# Side-chain changes in a nanobody designed against Striga phosphopantothenoylcysteine decarboxylase

The target is phosphopantothenoylcysteine decarboxylase from Striga, or possibly one domain of it: MDDVAIQEGERWIVVAACGSDSVRHLRELCEHLRGLGRLGHRPVNVAVVCTKSALQSLNWPPVSARGFKFYTDDELLKSMGPDKLNFPPFFGTLWNQAACLVVAPLSANTMAKVSNGMCDNLLTSFVKSWPCEGELRRPIIFCPDVGEGMWAHPVTQQQVDTLQEWGFVVKPQGSGLMADVEIIARLVGQVMGWND

The starting binder is a nanobody of 119 residues: QVQLVESGGGLVQAGGSLRLSCAASGSISGILLVGWYRQAPGKQRELVATIYSYSRLAYADSVKGRFTISRDNAKNTVYLQMNSLKPEDTAVYYCRHLLDIDDDLYTYWGQGTQVTVSS

Predicted starting complex, target first:
Amino acid sequence: MDDVAIQEGERWIVVAACGSDSVRHLRELCEHLRGLGRLGHRPVNVAVVCTKSALQSLNWPPVSARGFKFYTDDELLKSMGPDKLNFPPFFGTLWNQAACLVVAPLSANTMAKVSNGMCDNLLTSFVKSWPCEGELRRPIIFCPDVGEGMWAHPVTQQQVDTLQEWGFVVKPQGSGLMADVEIIARLVGQVMGWND
Amino acid sequence: QVQLVESGGGLVQAGGSLRLSCAASGSISGILLVGWYRQAPGKQRELVATIYSYSRLAYADSVKGRFTISRDNAKNTVYLQMNSLKPEDTAVYYCRHLLDIDDDLYTYWGQGTQVTVSS
Repeated sequence: MDDVAIQEGERWIVVAACGSDSVRHLRELCEHLRGLGRLGHRPVNVAVVCTKSALQSLNWPPVSARGFKFYTDDELLKSMGPDKLNFPPFFGTLWNQAACLVVAPLSANTMAKVSNGMCDNLLTSFVKSWPCEGELRRPIIFCPDVGEGMWAHPVTQQQVDTLQEWGFVVKPQGSGLMADVEIIARLVGQVMGWND
Repeated sequence: QVQLVESGGGLVQAGGSLRLSCAASGSISGILLVGWYRQAPGKQRELVATIYSYSRLAYADSVKGRFTISRDNAKNTVYLQMNSLKPEDTAVYYCRHLLDIDDDLYTYWGQGTQVTVSS
């Protein structure tokens, strides 16, 4: 009710997750990200956008009062169309004001779509419509989870290079699996300049 | 190991200009970002300007339009051109590199260079 605006001093991170085995680590990732609030003594809160397949893999309630906000792709897709300006009010605020977007896990298929500018589902539409204007360009951090075989493929490296060339941060683990959630959280803090 | 050396600071009158340089030595691989930070006395270090990955630039609102970050890849040197300087720009300026090496994150900071802007 009274949380339709971001309070001064609060920092918000949007985490976009689609279905993969690494979604089982999503709660832990969000807890580590919230822990970044100790840096600079300013709260960090997390908003999560999940697909139906990712929801089926979650081990915790989709709604949390502990500094997490949760949105489903059904809720947000209703606002995505030719004339849509109909985001839920607080998500509209996040879309314009959140500190960064973290895509974790990023699947091989979604990486291909994003690197080619497709907008065929919620996540790809998010990436392409993520606001890039403001005091600092708000970064997108991609955390691939594509597996070793697909990671070795030349087209995967081309897609990573494309995202990096556009100025997005890409953080794989060297095997092509999603990086440890603690490392992802440290990366976010360092990219945003919230660390020492 | 990577060592960063800043230079180009000094005393300048309001409205003036300075160009900071940050030369990197040692083995450089896996660059995720390079940037400039500043710290005024009694305040926290704040981000001023960043180059993400290869070429994408971002600036703090307080310096947008006045400061320009650039990089000379051949010399492993990052620059901060500061124009229309104001007394509130007075701070120690630090250069920073964030690297991804062997699946871990490494942050390197320079020792800092003082910029003082007088009225």

Numbering is sequential along each chain and follows no antibody scheme. The site spans two helical stretches of the target, around Gln164 and Gln190, and the loops containing Leu136 and Gly167 to Gly174. The binder's CDR2 lies by target Gln164 and Gly167, its CDR1 reaches Val191, and its CDR3 extends across Lys171, Arg186 and Gln190.

Nothing here is measured: the structures are predicted, and every effect on binding is a model's judgement of the interface. Each step applies one change to the running best and is compared with it.

## Step 1: L33M

Leu33, in the binder's CDR1, rests against target Val191. With methionine in its place, the design is a better predicted binder, and L33M is carried forward. Met33 keeps the same partner, while binder Ser53 gains contact with target Gly167. An unbranched, flexible side chain may settle against the valine more easily.

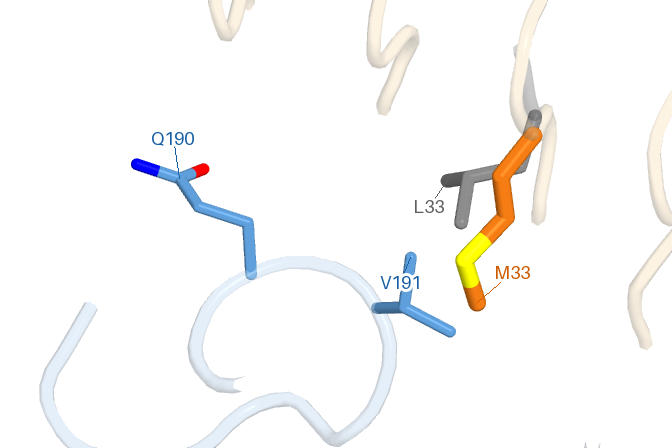
L33M beside target Gln190 and Val191, with the old side chain gray, the new one orange and target residues blue. Only one of the repeated predictions is pictured each time, with dashes for its possible hydrogen bonds; the discussion ignores those that don't recur across predictions.

## Step 2: L98Y

This change puts tyrosine in place of CDR3 Leu98, which lies against target Gln190. It is predicted to weaken binding greatly and is dropped. The model cannot place the variant with confidence, so there are no contacts to interpret, although the ring may simply be too large.

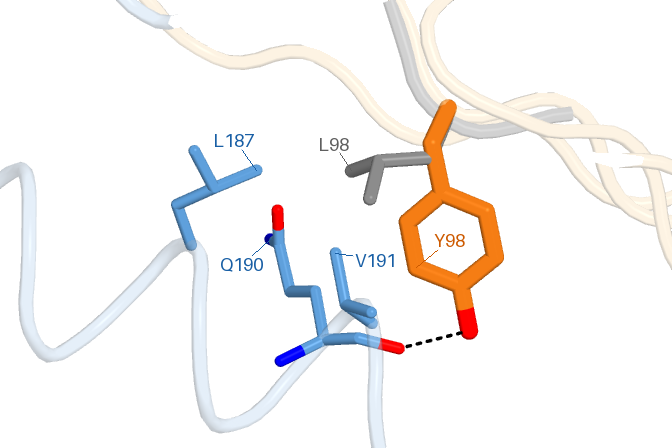
L98Y with target Leu187, Gln190 and Val191.

## Step 3: Y54T

Binder Tyr54, in CDR2, leans on target Gln164. Substituting threonine leaves predicted binding about the same, and the tyrosine stays. Thr54 only grazes target Gln164 and Glu165, and binder Tyr52 loses contact with Pro139. That so small a residue does as well suggests the ring contributes little.

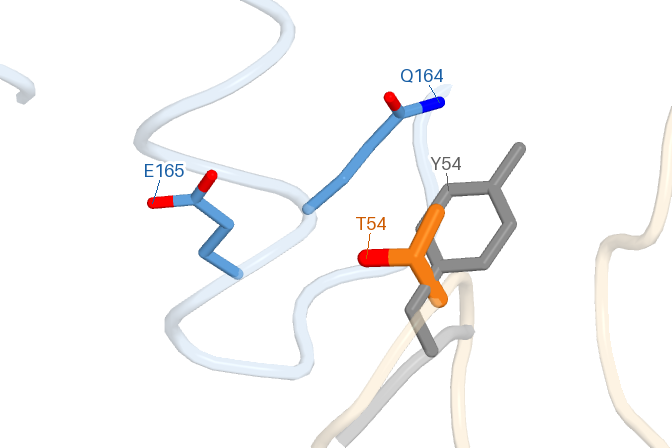
Y54T with target Gln164 and Glu165.

## Step 4: Y52W

In the running best, CDR2 Tyr52 sits against a nonpolar patch formed by target Pro139, Val169 and Val191. The tryptophan variant is far less likely to bind, by the model, and is set aside. No reliable binding position emerges. A side chain that already meets three partners plausibly has no room for a second ring.

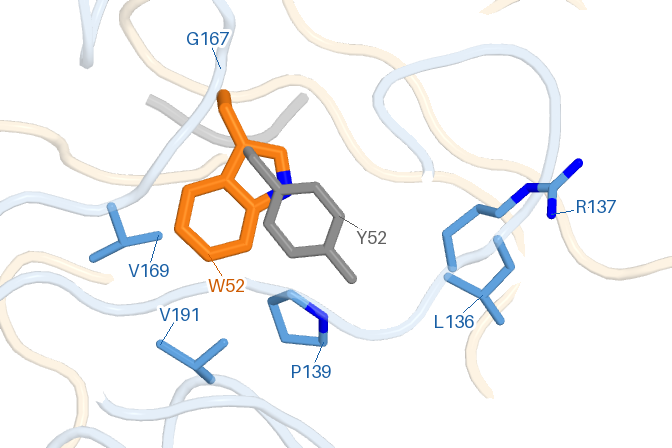
Y52W laid onto the earlier design's pose, with target Leu136, Arg137, Pro139, Gly167, Val169 and Val191.

## Step 5: L57I

CDR2 Leu57 has no consistent contact with the target. Exchanging it for isoleucine gives a poorer predicted binder, so leucine is retained. Ile57 has no steady partner either, but binder Tyr52 loses its contact with target Pro139. Step 3 loses that contact at no evident cost, so the contacts do not explain this result.

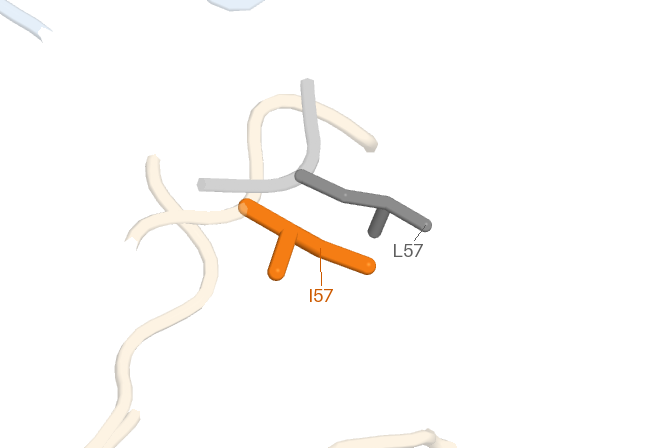
L57I, with no target residue close enough to be drawn.

## Step 6: Y54R

Arginine now replaces binder Tyr54, whose partner is target Gln164. The change is predicted to strengthen binding greatly and joins L33M in the running best.

Arg54 forms salt bridges with target Asp161 and Glu165 and lies along Gln164 and Glu165. It also hydrogen-bonds to Gln164, including a bond between the two backbones. Binder Ser53 and Ser55 gain hydrogen bonds to the backbones of target Gln164 and Gly167, respectively. Acidic residues four apart share one face of a helix, and a long, positive side chain can reach both. That pairing probably anchors the surrounding loop.

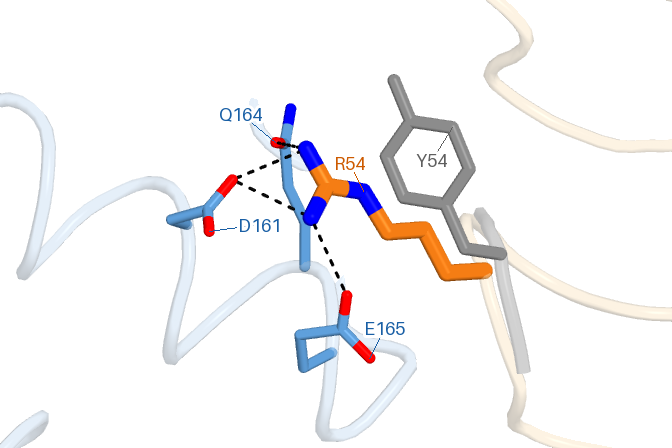
Y54R with target Asp161, Gln164 and Glu165.

## Step 7: R54N

Binder Arg54, which bridges target Asp161 and Glu165 and bonds to Gln164, becomes asparagine. This is expected to hurt badly, and arginine is kept. Asn54 just brushes Gln164, and binder Ser53 loses its bond to that residue's backbone. Polarity alone seems insufficient without length and charge.

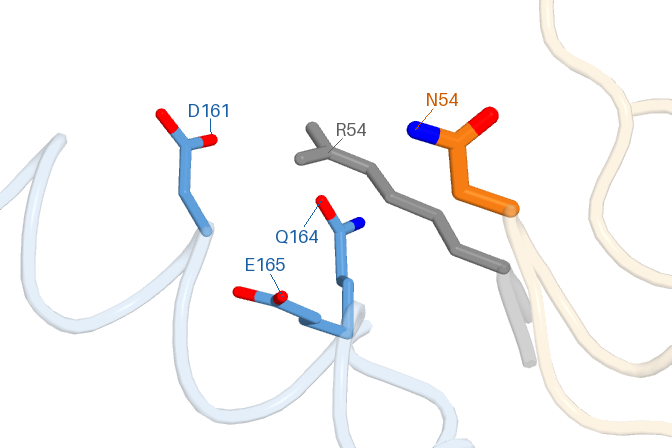
R54N with target Asp161, Gln164 and Glu165.

## Step 8: R56K

CDR2 Arg56 hydrogen-bonds to the backbones of target Pro131 and Arg138 and touches Cys132 and Gly167. With lysine here, the design is about as likely to bind, by the model, and the running best stands. Lys56 lies against target Gly167 and Arg137, close to the latter's positive charge. The two hydrogen bonds disappear, which suggests they are dispensable.

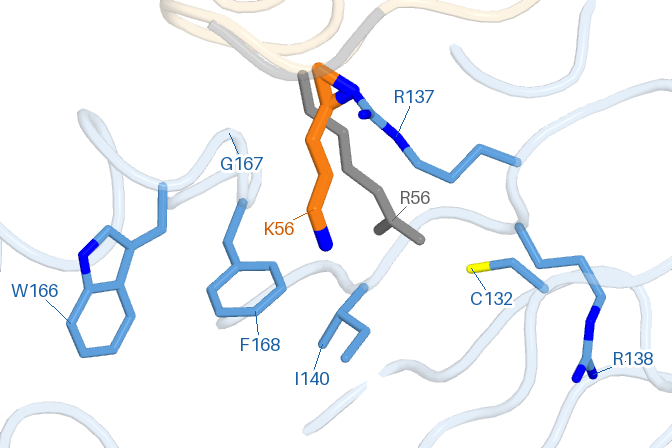
R56K with target Cys132, Arg137, Arg138, Ile140, Trp166, Gly167 and Phe168.

## Step 9: R56Y

The same binder arginine, with its bonds to target Pro131 and Arg138, is changed to tyrosine. The result is a much poorer predicted binder and is discarded. Tyr56 touches target Arg137 and Gly167, as lysine does, but binder Ser55 loses its bond to the Gly167 backbone. The position appears to suit a slender, flexible, basic side chain, whereas a rigid ring may disturb the loop's fit.

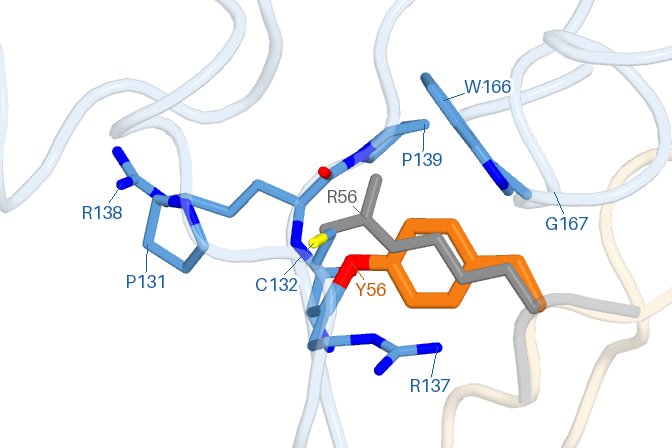
R56Y with target Pro131, Cys132, Arg137, Arg138, Pro139, Trp166 and Gly167.

## Step 10: A58G

CDR2 Ala58 makes only glancing contact with target Leu136 and Arg137. Reducing it to glycine is expected to help, and the running best now carries L33M, Y54R and A58G. Gly58 still skims Leu136 and gains no partner, so the contacts give no clear reason. Extra room or backbone freedom may be responsible.

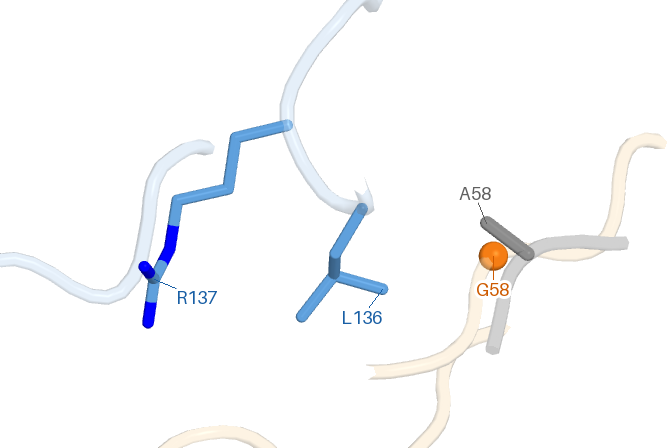
A58G with target Leu136 and Arg137.

## Step 11: S53A

Binder Ser53, in CDR2, hydrogen-bonds to the backbones of target Gln164 and Phe168 and rests on Gly167. Alanine makes little difference to predicted binding and is not adopted. Ala53 lacks those bonds but fits against Gln164 and Gly167, so close contact from a small side chain may compensate for the missing hydroxyl.

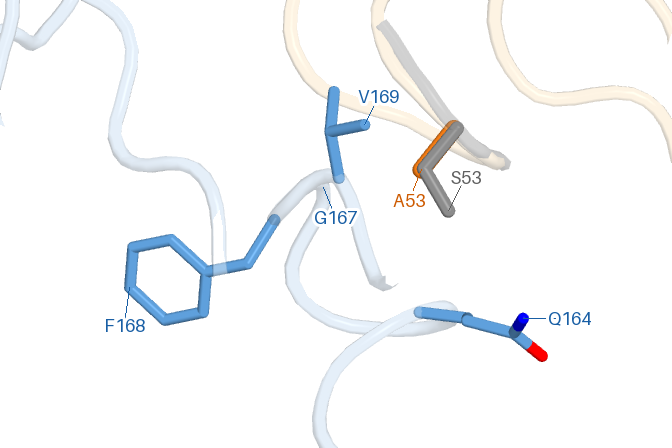
S53A with target Gln164, Gly167, Phe168 and Val169.

## Step 12: D100W

Tryptophan replaces CDR3 Asp100, which lies against target Lys171 and forms a salt bridge with it. By the model, the variant is much less likely to bind, and aspartate remains.

Trp100 touches target Lys171, Pro172 and Leu187, but the binder shifts position. Binder Asp103 picks up Pro172, while Met33 leaves Val191 and Tyr52 leaves both Pro139 and Val191. The bulky ring probably costs both the charge pair and the nonpolar fit elsewhere.

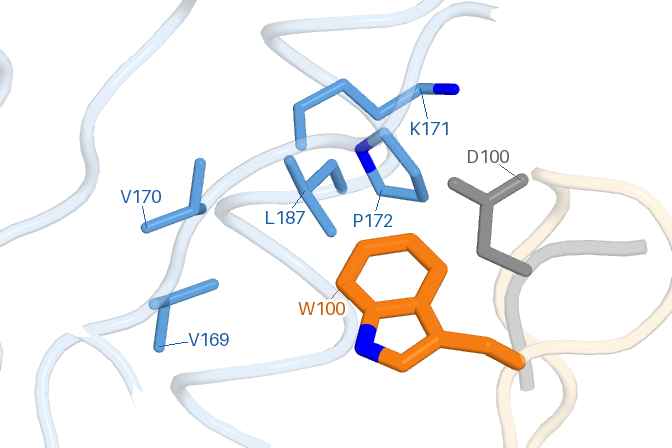
D100W with target Val169, Val170, Lys171, Pro172 and Leu187.

## Step 13: S53G

Binder Ser53, bonded to the backbones of target Gln164 and Phe168, is next cut back to glycine. Predicted binding weakens sharply, so serine stays. Gly53 has only faint contact with target Gln164, Gly167, Phe168 and Val169. Since alanine is tolerated, the likely cause is the empty space or added flexibility, more than the loss of the hydroxyl.

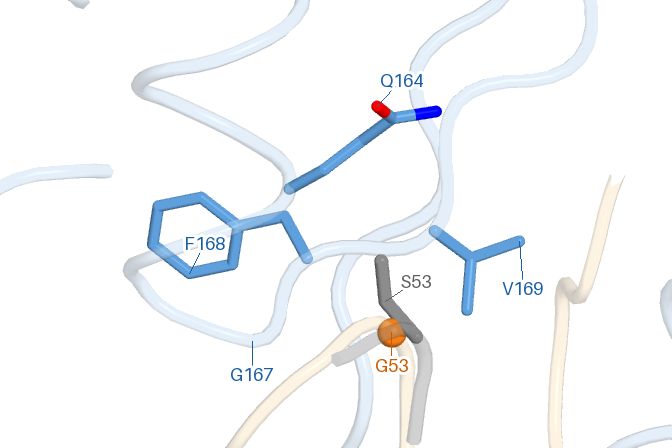
S53G with target Gln164, Gly167, Phe168 and Val169.

## Step 14: L32A

CDR1 Leu32 makes a nonpolar contact with target Val169. Shortening it to alanine yields a far poorer predicted binder, which is not kept. The model finds no dependable arrangement for the complex. Leucine may be needed to cover the valine, to support its own loop, or both.

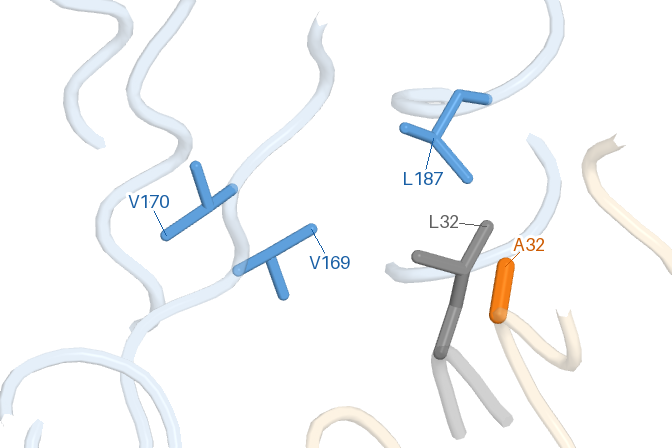
L32A with target Val169, Val170 and Leu187.

## Step 15: Y59K

Binder Tyr59, at the end of CDR2, only just reaches target Leu136. Lysine is expected neither to help nor to hurt appreciably, and the running best is unchanged. Lys59 lies against target Arg137. Binder Ser53 trades its bond to the Gln164 backbone for simple contact, Ser55 loses its bonds to the Glu165 and Gly167 backbones, and Arg54 gains one to the Asp161 backbone. These gains and losses may roughly cancel.

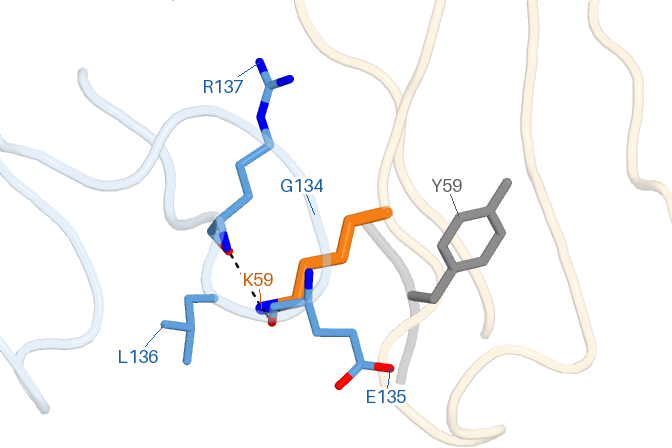
Y59K with target Gly134, Glu135, Leu136 and Arg137.

## Step 16: R96Y

CDR3 Arg96 rests on target Gln190 and hydrogen-bonds to its backbone. The tyrosine variant is a comparable predicted binder, so arginine is left in place. Tyr96 scarcely meets Gln190. In the binder's framework, Leu47 loses contact with target Leu136, and Asp61 is no longer close to the like-charged Glu135. Relief of that repulsion could offset the lost contacts.

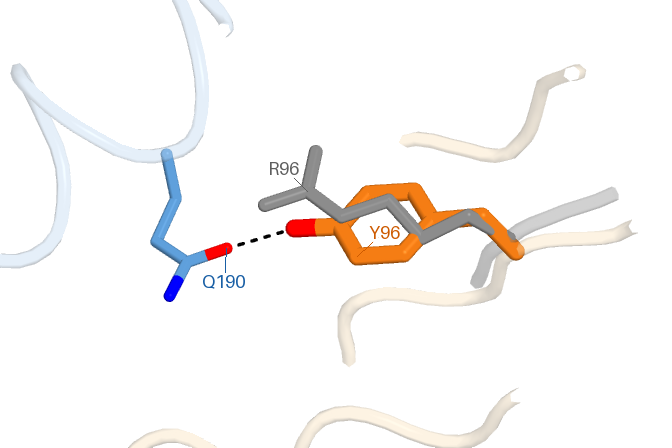
R96Y with target Gln190.

## Step 17: R54I

Isoleucine takes the place of binder Arg54, the partner of target Asp161, Gln164 and Glu165. The change is predicted to weaken binding and is not retained. Ile54 still lies against Gln164 and Glu165 but forms no salt bridges, and binder Ser55 loses its bond to the Gly167 backbone. Nonpolar contact seems to supply only part of what arginine offers.

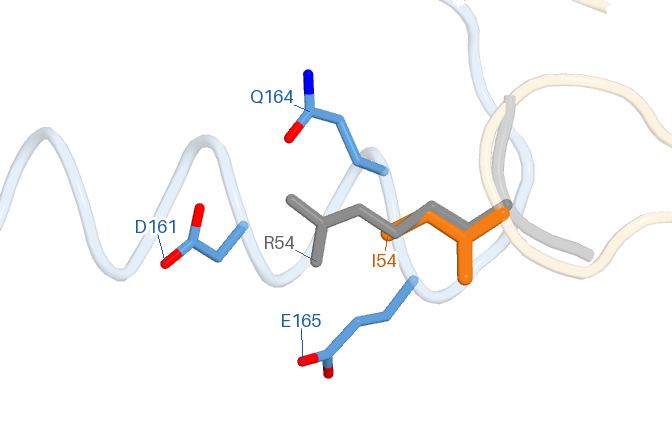
R54I with target Asp161, Gln164 and Glu165.

## Step 18: R54N

Asparagine is again substituted for binder Arg54, the bridge between target Asp161 and Glu165, now with Gly58 present. The design is far less likely to bind, by the model, and arginine stays. Asn54 has only slight contact with Gln164 and Glu165, and binder Ser53 and Ser55 lose their bonds to the Gln164 and Gly167 backbones. Unlike isoleucine, it preserves little of the packing, which may explain the larger penalty.

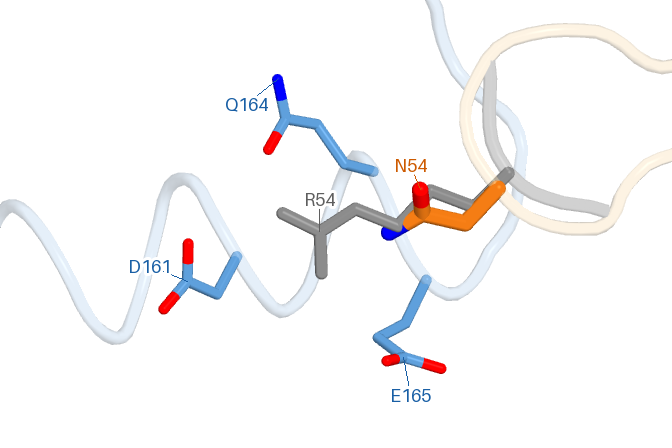
R54N in the Gly58 background, with target Asp161, Gln164 and Glu165.

## The resulting design

The overall best combines L33M, Y54R and A58G. It is a far better predicted binder than the starting design, and its interface is modelled with confidence.

Its sequence is: QVQLVESGGGLVQAGGSLRLSCAASGSISGILMVGWYRQAPGKQRELVATIYSRSRLGYADSVKGRFTISRDNAKNTVYLQMNSLKPEDTAVYYCRHLLDIDDDLYTYWGQGTQVTVSS

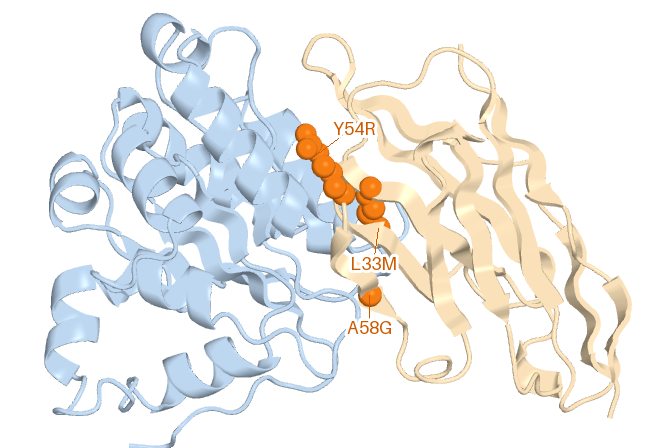
The whole final complex, with the target pale blue, the binder pale orange and the side chains that differ from the start as orange spheres.

## What this target wants from a binder

The predictions favor a long, positive side chain at binder position 54, where arginine pairs with target Asp161 and Glu165. Next to it, they favor serine or alanine at 53 and arginine or lysine at 56. Glycine is preferred to alanine at 58, and leucine to isoleucine at 57, for reasons that remain unclear.

At the target's nonpolar patch of Pro139, Val169 and Val191, the model favors binder Leu32, Met33 and Tyr52. In CDR3, it favors Leu98 against target Gln190 and the acidic Asp100 opposite Lys171. Binder Asp104 pairs with target Arg186 and Leu105 covers Ile183 and Leu187, although neither position is tested. Positions 59 and 96 each tolerate the one substitution tried.

The predictions argue against tryptophan at 52 or 100, tyrosine at 56 or 98, alanine at 32, glycine at 53, and giving up the charge at 54. On this surface they reward matched charges and a close fit, while added aromatic bulk brings no predicted gain.